Client: What stands out at this site on dihydrofolate reductase from Bacillota?

Consultant: A lysine on one of the target's loops, flanked by acidic side chains from the nanobody's CDR1 and CDR3. All structures and outcomes here are computed predictions, unconfirmed by experiment.

Client: I number both chains sequentially, without an antibody scheme.

The target is: MKNLYMIVAMTEKTRAIGKNNDMLYHLPEDLKYFKQTTQGHTIVIGYNTYMSFPKRPLPNRKNIVLTRKNRVIEGVEILHSIEEVLDYAKVHSEEQIFICGGDTIYEQFMPYVSKLYLTVIEEETPVEAEAFFPEVDTDVWKKTEENPSKEWNGTTPNYTFTVWEKR

The starting nanobody is: DVQLVESGGGLVQPGGSLRLSCAASGDISSIITTGWYRQAPGKQRELVATISRLGIANYADSVKGRFTISRDNAKNTVYLQMNSLRPEDTAVYYCNAISIDEDDDPEEYWGQGTLVTVSS

Here is the predicted structure of the unmutated complex.
Amino acid sequence: MKNLYMIVAMTEKTRAIGKNNDMLYHLPEDLKYFKQTTQGHTIVIGYNTYMSFPKRPLPNRKNIVLTRKNRVIEGVEILHSIEEVLDYAKVHSEEQIFICGGDTIYEQFMPYVSKLYLTVIEEETPVEAEAFFPEVDTDVWKKTEENPSKEWNGTTPNYTFTVWEKR
Amino acid sequence: DVQLVESGGGLVQPGGSLRLSCAASGDISSIITTGWYRQAPGKQRELVATISRLGIANYADSVKGRFTISRDNAKNTVYLQMNSLRPEDTAVYYCNAISIDEDDDPEEYWGQGTLVTVSS
Repeated sequence: MKNLYMIVAMTEKTRAIGKNNDMLYHLPEDLKYFKQTTQGHTIVIGYNTYMSFPKRPLPNRKNIVLTRKNRVIEGVEILHSIEEVLDYAKVHSEEQIFICGGDTIYEQFMPYVSKLYLTVIEEETPVEAEAFFPEVDTDVWKKTEENPSKEWNGTTPNYTFTVWEKR
Repeated sequence: DVQLVESGGGLVQPGGSLRLSCAASGDISSIITTGWYRQAPGKQRELVATISRLGIANYADSVKGRFTISRDNAKNTVYLQMNSLRPEDTAVYYCNAISIDEDDDPEEYWGQGTLVTVSS
């Protein structure tokens, strides 16, 4: 789908994204990048990932929560399946729609997205993780943008903002 | 808003140990990372260690193997265990927190500092 994207921060070696429904790394520049990239657009988030945010809903974006259960969340549209999200994307073809996880959501949407916004975190020793981003097949995907960020280099890992598109 | 109060500083001999505490209050649920910085007289403030909400710790090379950062979620307190202290560790130690505000912007908060002196 031309208007369906993914955005995630992941470790380079293991593609780790989280543990206990929380991000492994909290990098101020990456948090700003996420806001700047998604604001004014639509985000799709799994229920557990949405509930892990310290402030909800995320302002200045349409928040869609994906859950199989009958839920009502103020300020949030609830969809119950991948098919409902794909139908939403077709009807709203002028919107840009960002899949924001967790790991099963990324796996389910990988066949349908046209662009990946990957923040790639270099780490010396892999940290323990419970959630991972799907493998990015470089025969299918090519990196079209790469912007290294070292705004704060003390003890945080180096990381790079990358954008990937289908070949 | 978030308030941070450090404690546990003092005078210690080389080779000794201290444990610093950083108690957080206020909008604690907005905190995503807590860390320790230090500033020696006439020097720039430098990062010592951080711990994420998940408990993932990172350390400056100068303290790896000697210092340990940890969290007690029940007390909303982050600790820095400092072992094998050296005169070069003498500094004011500051607690820092990163939070996410209502506009999804990261915000930083600082404590007032606690003095650690390592000398004979």

The binder's Pro106, in CDR3, rests against target Pro28, Leu31 and Lys32. What does Pro106Trp do?

Consultant: It underperforms the start in silico by a wide margin, with no reliable pose. Tryptophan may be too bulky for this helical patch, and it lacks proline's backbone constraint.

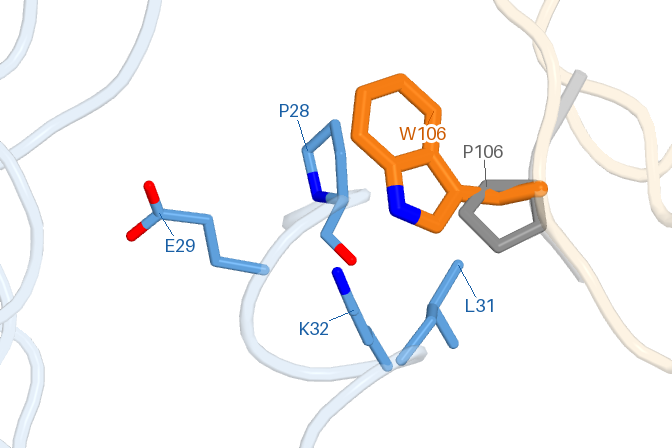
Pro106Trp beside target Pro28, Leu31 and Lys32, with the old side chain gray, the new one orange and target residues blue. Each close-up shows one of several predicted models, with close polar atoms joined by dashes; only those that persist from model to model count as bonds in the text.

Client: And Ile100Trp + Pro106Glu? In CDR3, Ile100 lies against target Pro54.

Consultant: This variant also underperforms badly and cannot be placed with confidence. Added bulk or a charge against nonpolar residues could be responsible.

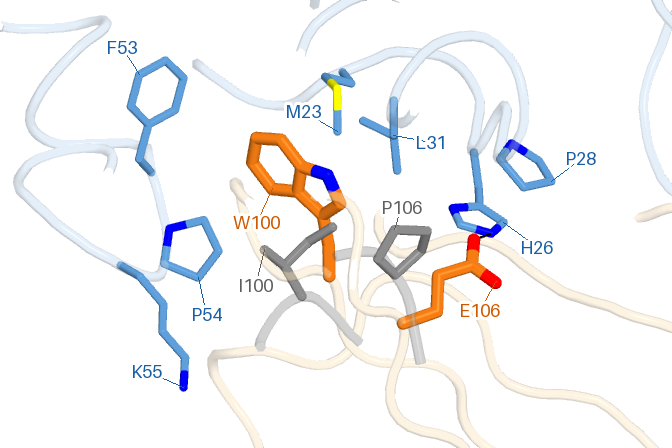
Ile100Trp + Pro106Glu near target Pro28, Leu31 and Pro54.

Client: Thr33 in CDR1 only grazes target His26. What about Thr33Asp?

Consultant: It outperforms the start in silico and becomes the running best. Aspartate sits against His26 and hydrogen-bonds to it, probably making fuller use of that polar ring.

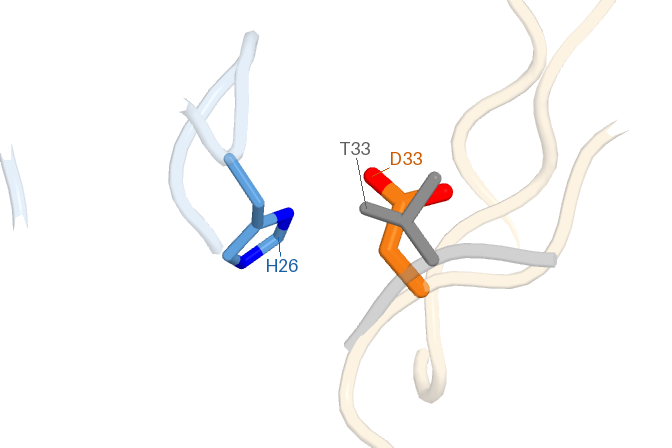
Thr33Asp beside target His26.

Client: How about Glu102Asp + Pro106Arg? Glu102 in CDR3 lies along target Lys55, the loop lysine, while Pro106 covers the helical patch.

Consultant: The pair heavily underperforms the running best, leaving no dependable pose. Aspartate may fall short of the lysine, but losing the proline could be enough alone.

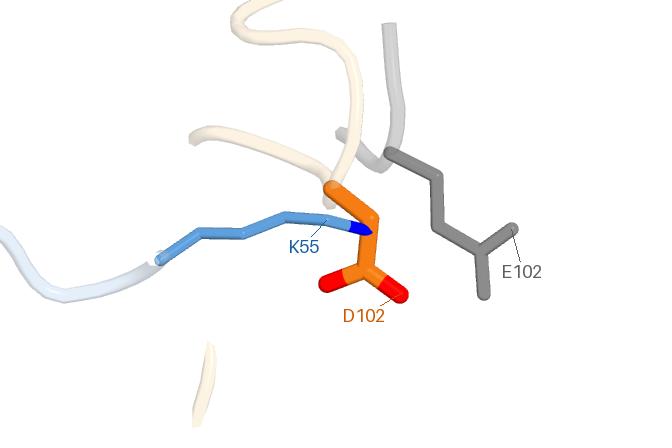
Glu102Asp near target Lys55, with the variant laid onto the earlier design's pose.

Client: What of Glu102Gln + Asp105Gln? Glu102 meets target Lys55, and Asp105, also in CDR3, forms a salt bridge with target Lys35.

Consultant: In silico it underperforms severely, and its placement is uncertain. Neutralizing both acids presumably weakens the attraction to these lysines, though their shares can't be separated.

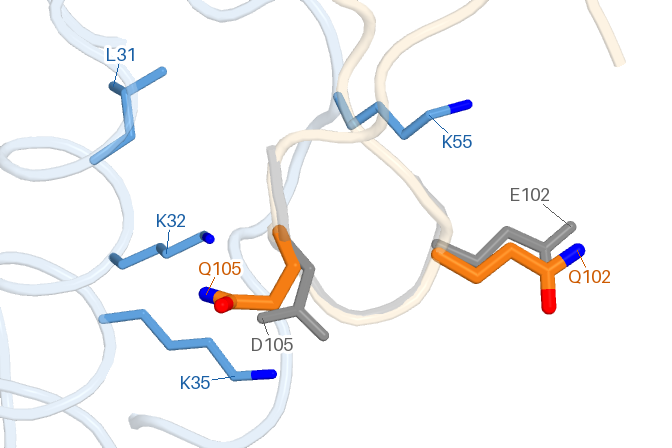
Glu102Gln + Asp105Gln near target Lys35 and Lys55.

Client: Leu54 in CDR2 leans on target Asp22. What happens with Leu54Tyr + Asp105Tyr, which also replaces Lys35's partner?

Consultant: It underperforms by a long way, and no trustworthy pose emerges. One ring may crowd the Asp22 loop, while the other cannot form a salt bridge.

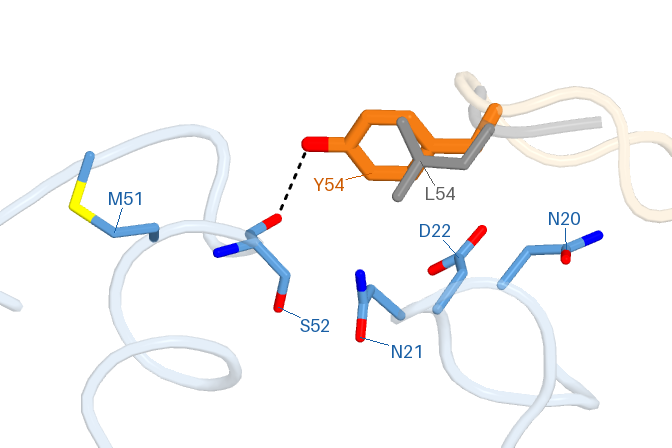
Leu54Tyr near target Asn20, Asp22 and Ser52.

Client: And Ile32Glu + Leu54His? Ile32 in CDR1 touches target His26 and Pro54, and Leu54 touches Asp22.

Consultant: This one underperforms the running best. Glu32 hydrogen-bonds to His26 and His54 to the backbone of target Ser52, but Glu32 also nears the negative Asp22, and binder Glu102 stops lying along Lys55. Repulsion may outweigh the new bonds.

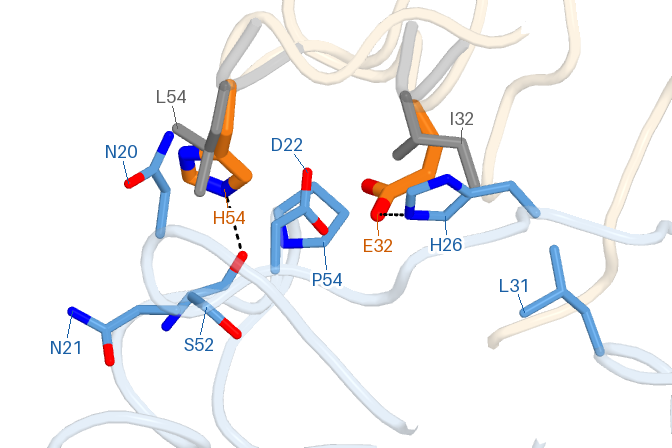
Ile32Glu + Leu54His among target Asp22, His26, Ser52 and Pro54.

Client: What about Leu54Gly, removing that side chain from beside target Asp22?

Consultant: It outperforms in silico and is the new running best. The glycine's backbone hydrogen-bonds to Asp22, although binder Arg53 loses its bond to target Ser52's backbone. A close backbone approach seems to suit this polar loop better than leucine does.

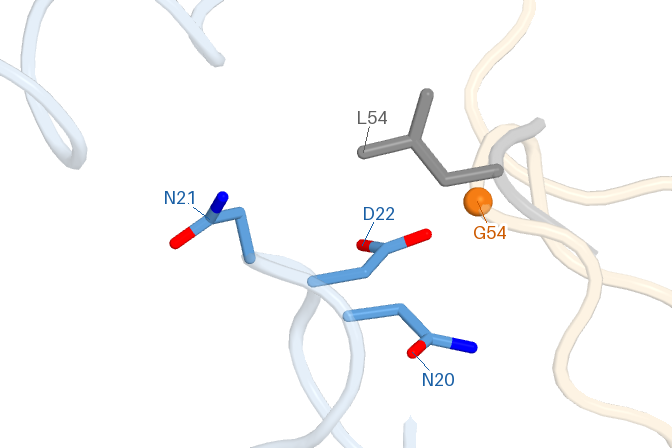
Leu54Gly beside target Asn20, Asn21 and Asp22.

Client: Consider Asp101Tyr + Asp103Asn + Asp104Tyr in CDR3. Asp101 skims target Lys55, Asp103's backbone bonds to Lys35, and Asp104 contacts Pro59 and pairs with Arg61.

Consultant: Together they underperform sharply. Tyr101 still only skims Lys55, and Asn103 keeps the backbone bond. Tyr104 leaves Arg61 for target Lys55, Leu58 and Pro59, while binder Glu102 loses its salt bridge to Lys55. The added nonpolar contact apparently cannot repay the lost polar ones.

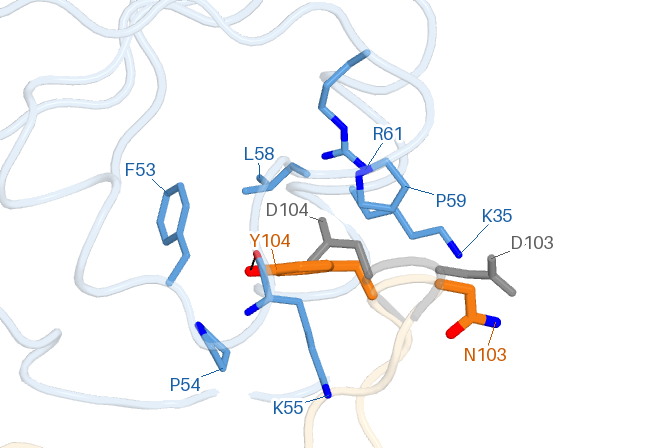
Asp103Asn + Asp104Tyr near target Lys35, Lys55, Pro59 and Arg61.

Client: What about Asp27Glu + Asn58Gly? Asp27 in CDR1 pairs with target Lys55, and Asn58 in CDR2 hydrogen-bonds to target Leu24's backbone.

Consultant: The variant underperforms in silico. Neither new residue holds a steady contact, and binder Glu102 no longer lies along Lys55. Framework Leu47 gains a backbone bond to target Thr155, seemingly too little compensation. Keeping a charge does not guarantee keeping its salt bridge.

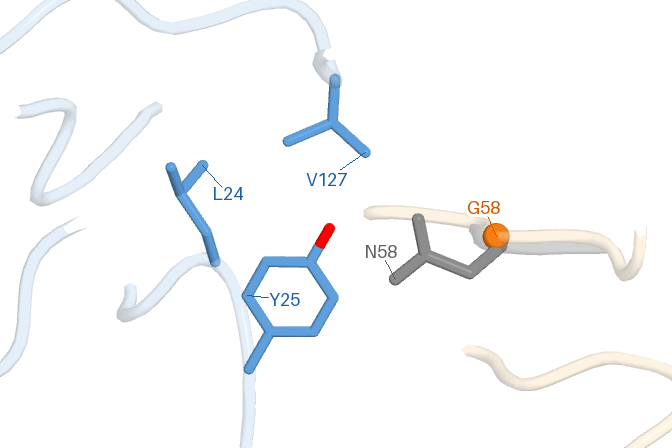
Asn58Gly near target Leu24, Tyr25 and Val127.

Client: And Asp103Gln + Asp104Asn, at the residues facing target Lys35 and Arg61?

Consultant: This pair outperforms the running best and takes its place. Gln103 keeps the backbone bond to Lys35, while Asn104 stays against Pro59 and hydrogen-bonds to Arg61, so that salt bridge is dispensable here. Less charge crowding in an acidic loop might explain the gain.

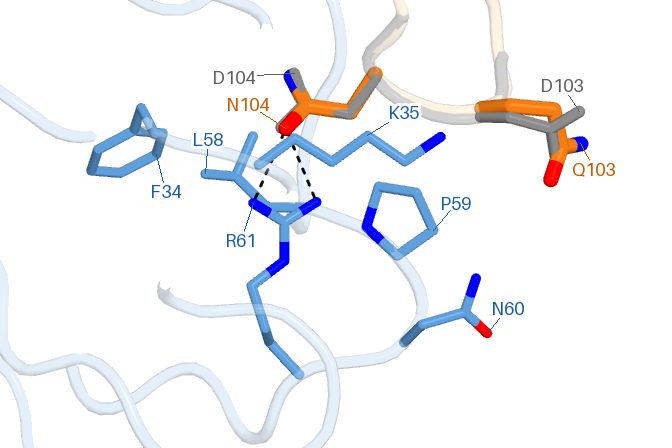
Asp103Gln + Asp104Asn near target Lys35, Pro59 and Arg61.

Client: Ser30 in CDR1 brushes target Lys55, and Ile56 in CDR2 sits on target Lys19, Asp22 and Leu24. How does Ser30Arg + Ile56Trp fare?

Consultant: It underperforms greatly, without a convincing pose. Arginine could repel Lys55, or tryptophan could overfill the space by Leu24.

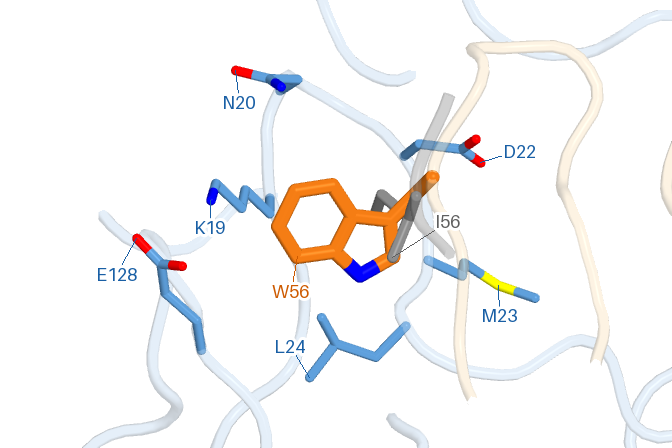
Ile56Trp near target Lys19, Asp22 and Leu24.

Client: What about Ser30Thr + Gly54Ser, where Ser30 brushes target Lys55 and Gly54's backbone bonds to Asp22?

Consultant: In silico, they underperform. Thr30 remains marginal and Ser54 hydrogen-bonds to Asp22, but binder Asp27 loses its salt bridge to Lys55 and Ile56 leaves target Leu24. Binder Glu108 also approaches the like-charged target Glu151. Even small additions may shift the fit.

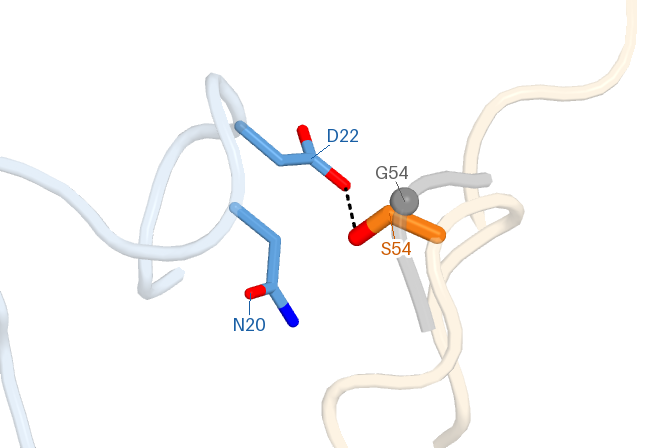
Gly54Ser beside target Asn20 and Asp22.

Client: And Asp33Glu + Ile98Asn + Gln103Met? Asp33 touches target His26, Ile98 in CDR3 covers His26 and Pro28, and Gln103's backbone bonds to Lys35.

Consultant: That variant underperforms by a large margin and adopts a different pose. Glu33 and Asn98 have no steady partners, and Met103 lands on target Arg68, Ser81 and Ile82. Losing the fit around His26 and Pro28 may dislodge the binder.

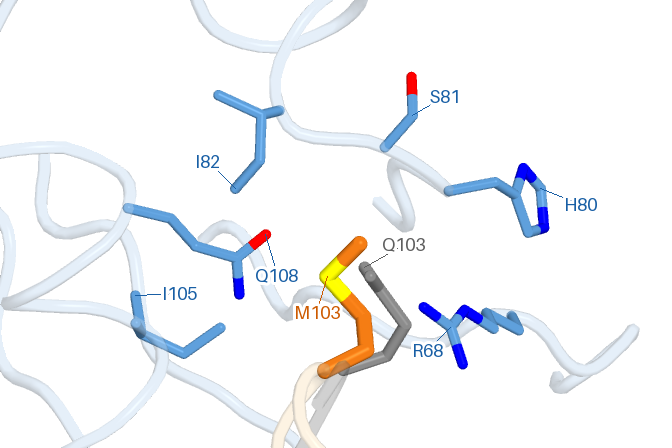
Gln103Met near target Arg68, Ser81 and Ile82, with the old binder laid onto the new pose.

Client: What does Pro106Glu do alone, where the proline meets target Pro28, Leu31 and Lys32?

Consultant: It underperforms drastically, with no credible pose, so this replacement needs no help from Ile100Trp to do damage. Together with the tryptophan and arginine variants, it suggests the patch needs proline's compact, rigid, nonpolar ring.

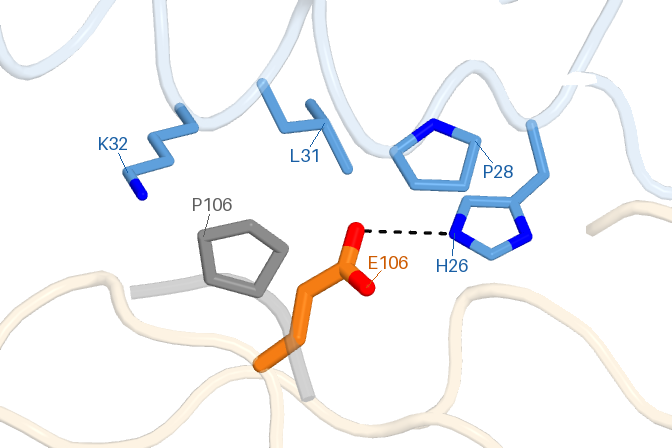
Pro106Glu near target Pro28, Leu31 and Lys32.

Client: How about Ile32Val + Ile56Val? Ile32 rests on target His26 and Pro54, and Ile56 on Lys19, Asp22 and Leu24.

Consultant: The pair outperforms in silico, giving a new running best. Val32 keeps the same partners, and Val56 retains Lys19 and Leu24 but clears Asp22. Slightly smaller nonpolar groups may seat more easily, though neither replacement earns the credit alone.

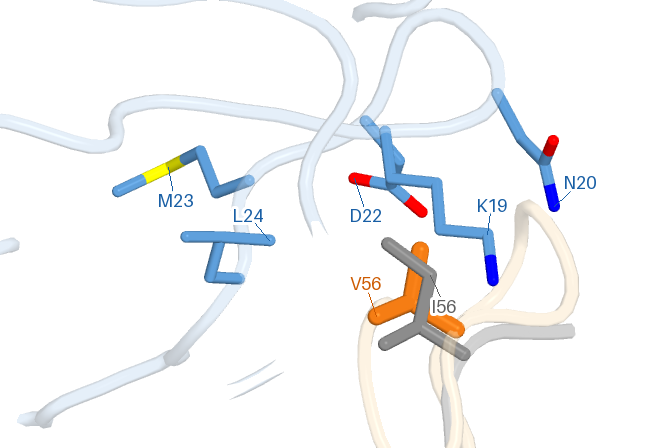
Ile56Val near target Lys19, Asp22 and Leu24.

Client: And Asp101Phe + Asp105Ser? Asp101 hardly reaches target Lys55, while Asp105 pairs with Lys35.

Consultant: It underperforms markedly. Phe101 stays marginal, Ser105 offers Lys35 only a hydrogen bond, and Gln103 gains one to target Asn60. Binder Asp27 and Glu102 lose their salt bridges to Lys55, and Pro106 slips off Pro28. Every variant replacing Asp105 fares poorly, hinting that its charge matters, though it is never changed alone.

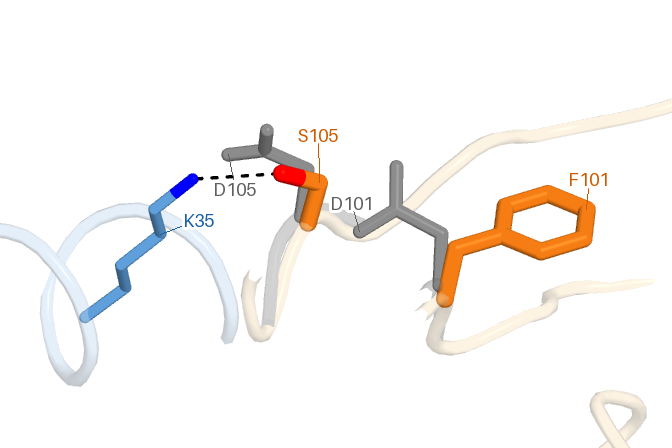
Asp101Phe + Asp105Ser with target Lys35.

Client: What about Ile28Val + Asp33Ser + Glu107Asn? Ile28 in CDR1 and Glu107 in CDR3 have no steady partners, and Asp33 touches target His26.

Consultant: This variant outperforms the running best and replaces it. Ser33 still touches His26, so position 33 needs no charge, while Val28 and Asn107 make no lasting contact. The contacts don't explain the gain.

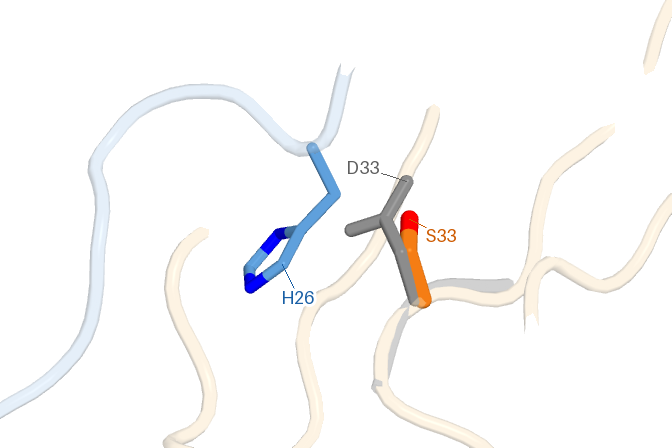
Asp33Ser beside target His26.

Client: Which design is best overall?

Consultant: That last one, which far outperforms the start in silico and has a confidently predicted interface. It carries Ile28Val + Ile32Val + Thr33Ser + Leu54Gly + Ile56Val + Asp103Gln + Asp104Asn + Glu107Asn.

Its sequence is: DVQLVESGGGLVQPGGSLRLSCAASGDVSSIVSTGWYRQAPGKQRELVATISRGGVANYADSVKGRFTISRDNAKNTVYLQMNSLRPEDTAVYYCNAISIDEQNDPNEYWGQGTLVTVSS

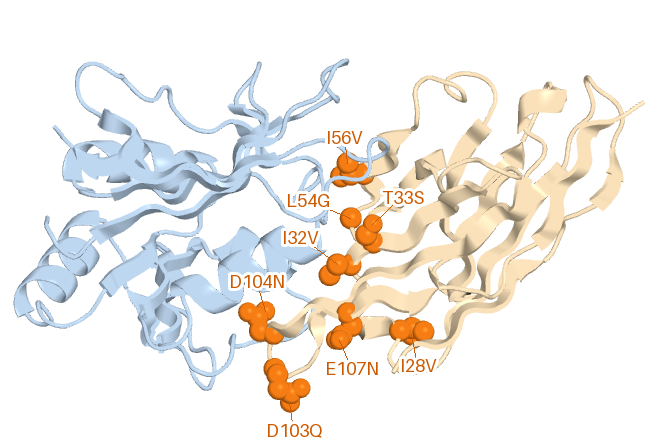
The final complex, with the target pale blue, the binder pale orange and side chains that differ from the start as orange spheres.

Client: So what does this target want from a binder?

Consultant: The predictions favor acids facing its lysines: binder Asp27 and Glu102 at Lys55, and Asp105 at Lys35. Target Arg61 accepts a neutral asparagine from position 104. They favor Pro106 against target Pro28, Leu31 and Lys32, with Ile98, Ile100 and Val32 covering the neighboring surface from His26 to Pro54.

Elsewhere they favor small residues: serine at 33 beside target His26, glycine at 54 beside Asp22, and valine at 56 beside Leu24, whose backbone bonds to binder Asn58. They disfavor replacing Pro106, bringing an acid near Asp22, losing the lysine salt bridges and introducing large aromatic rings, though most of that evidence comes from combined replacements.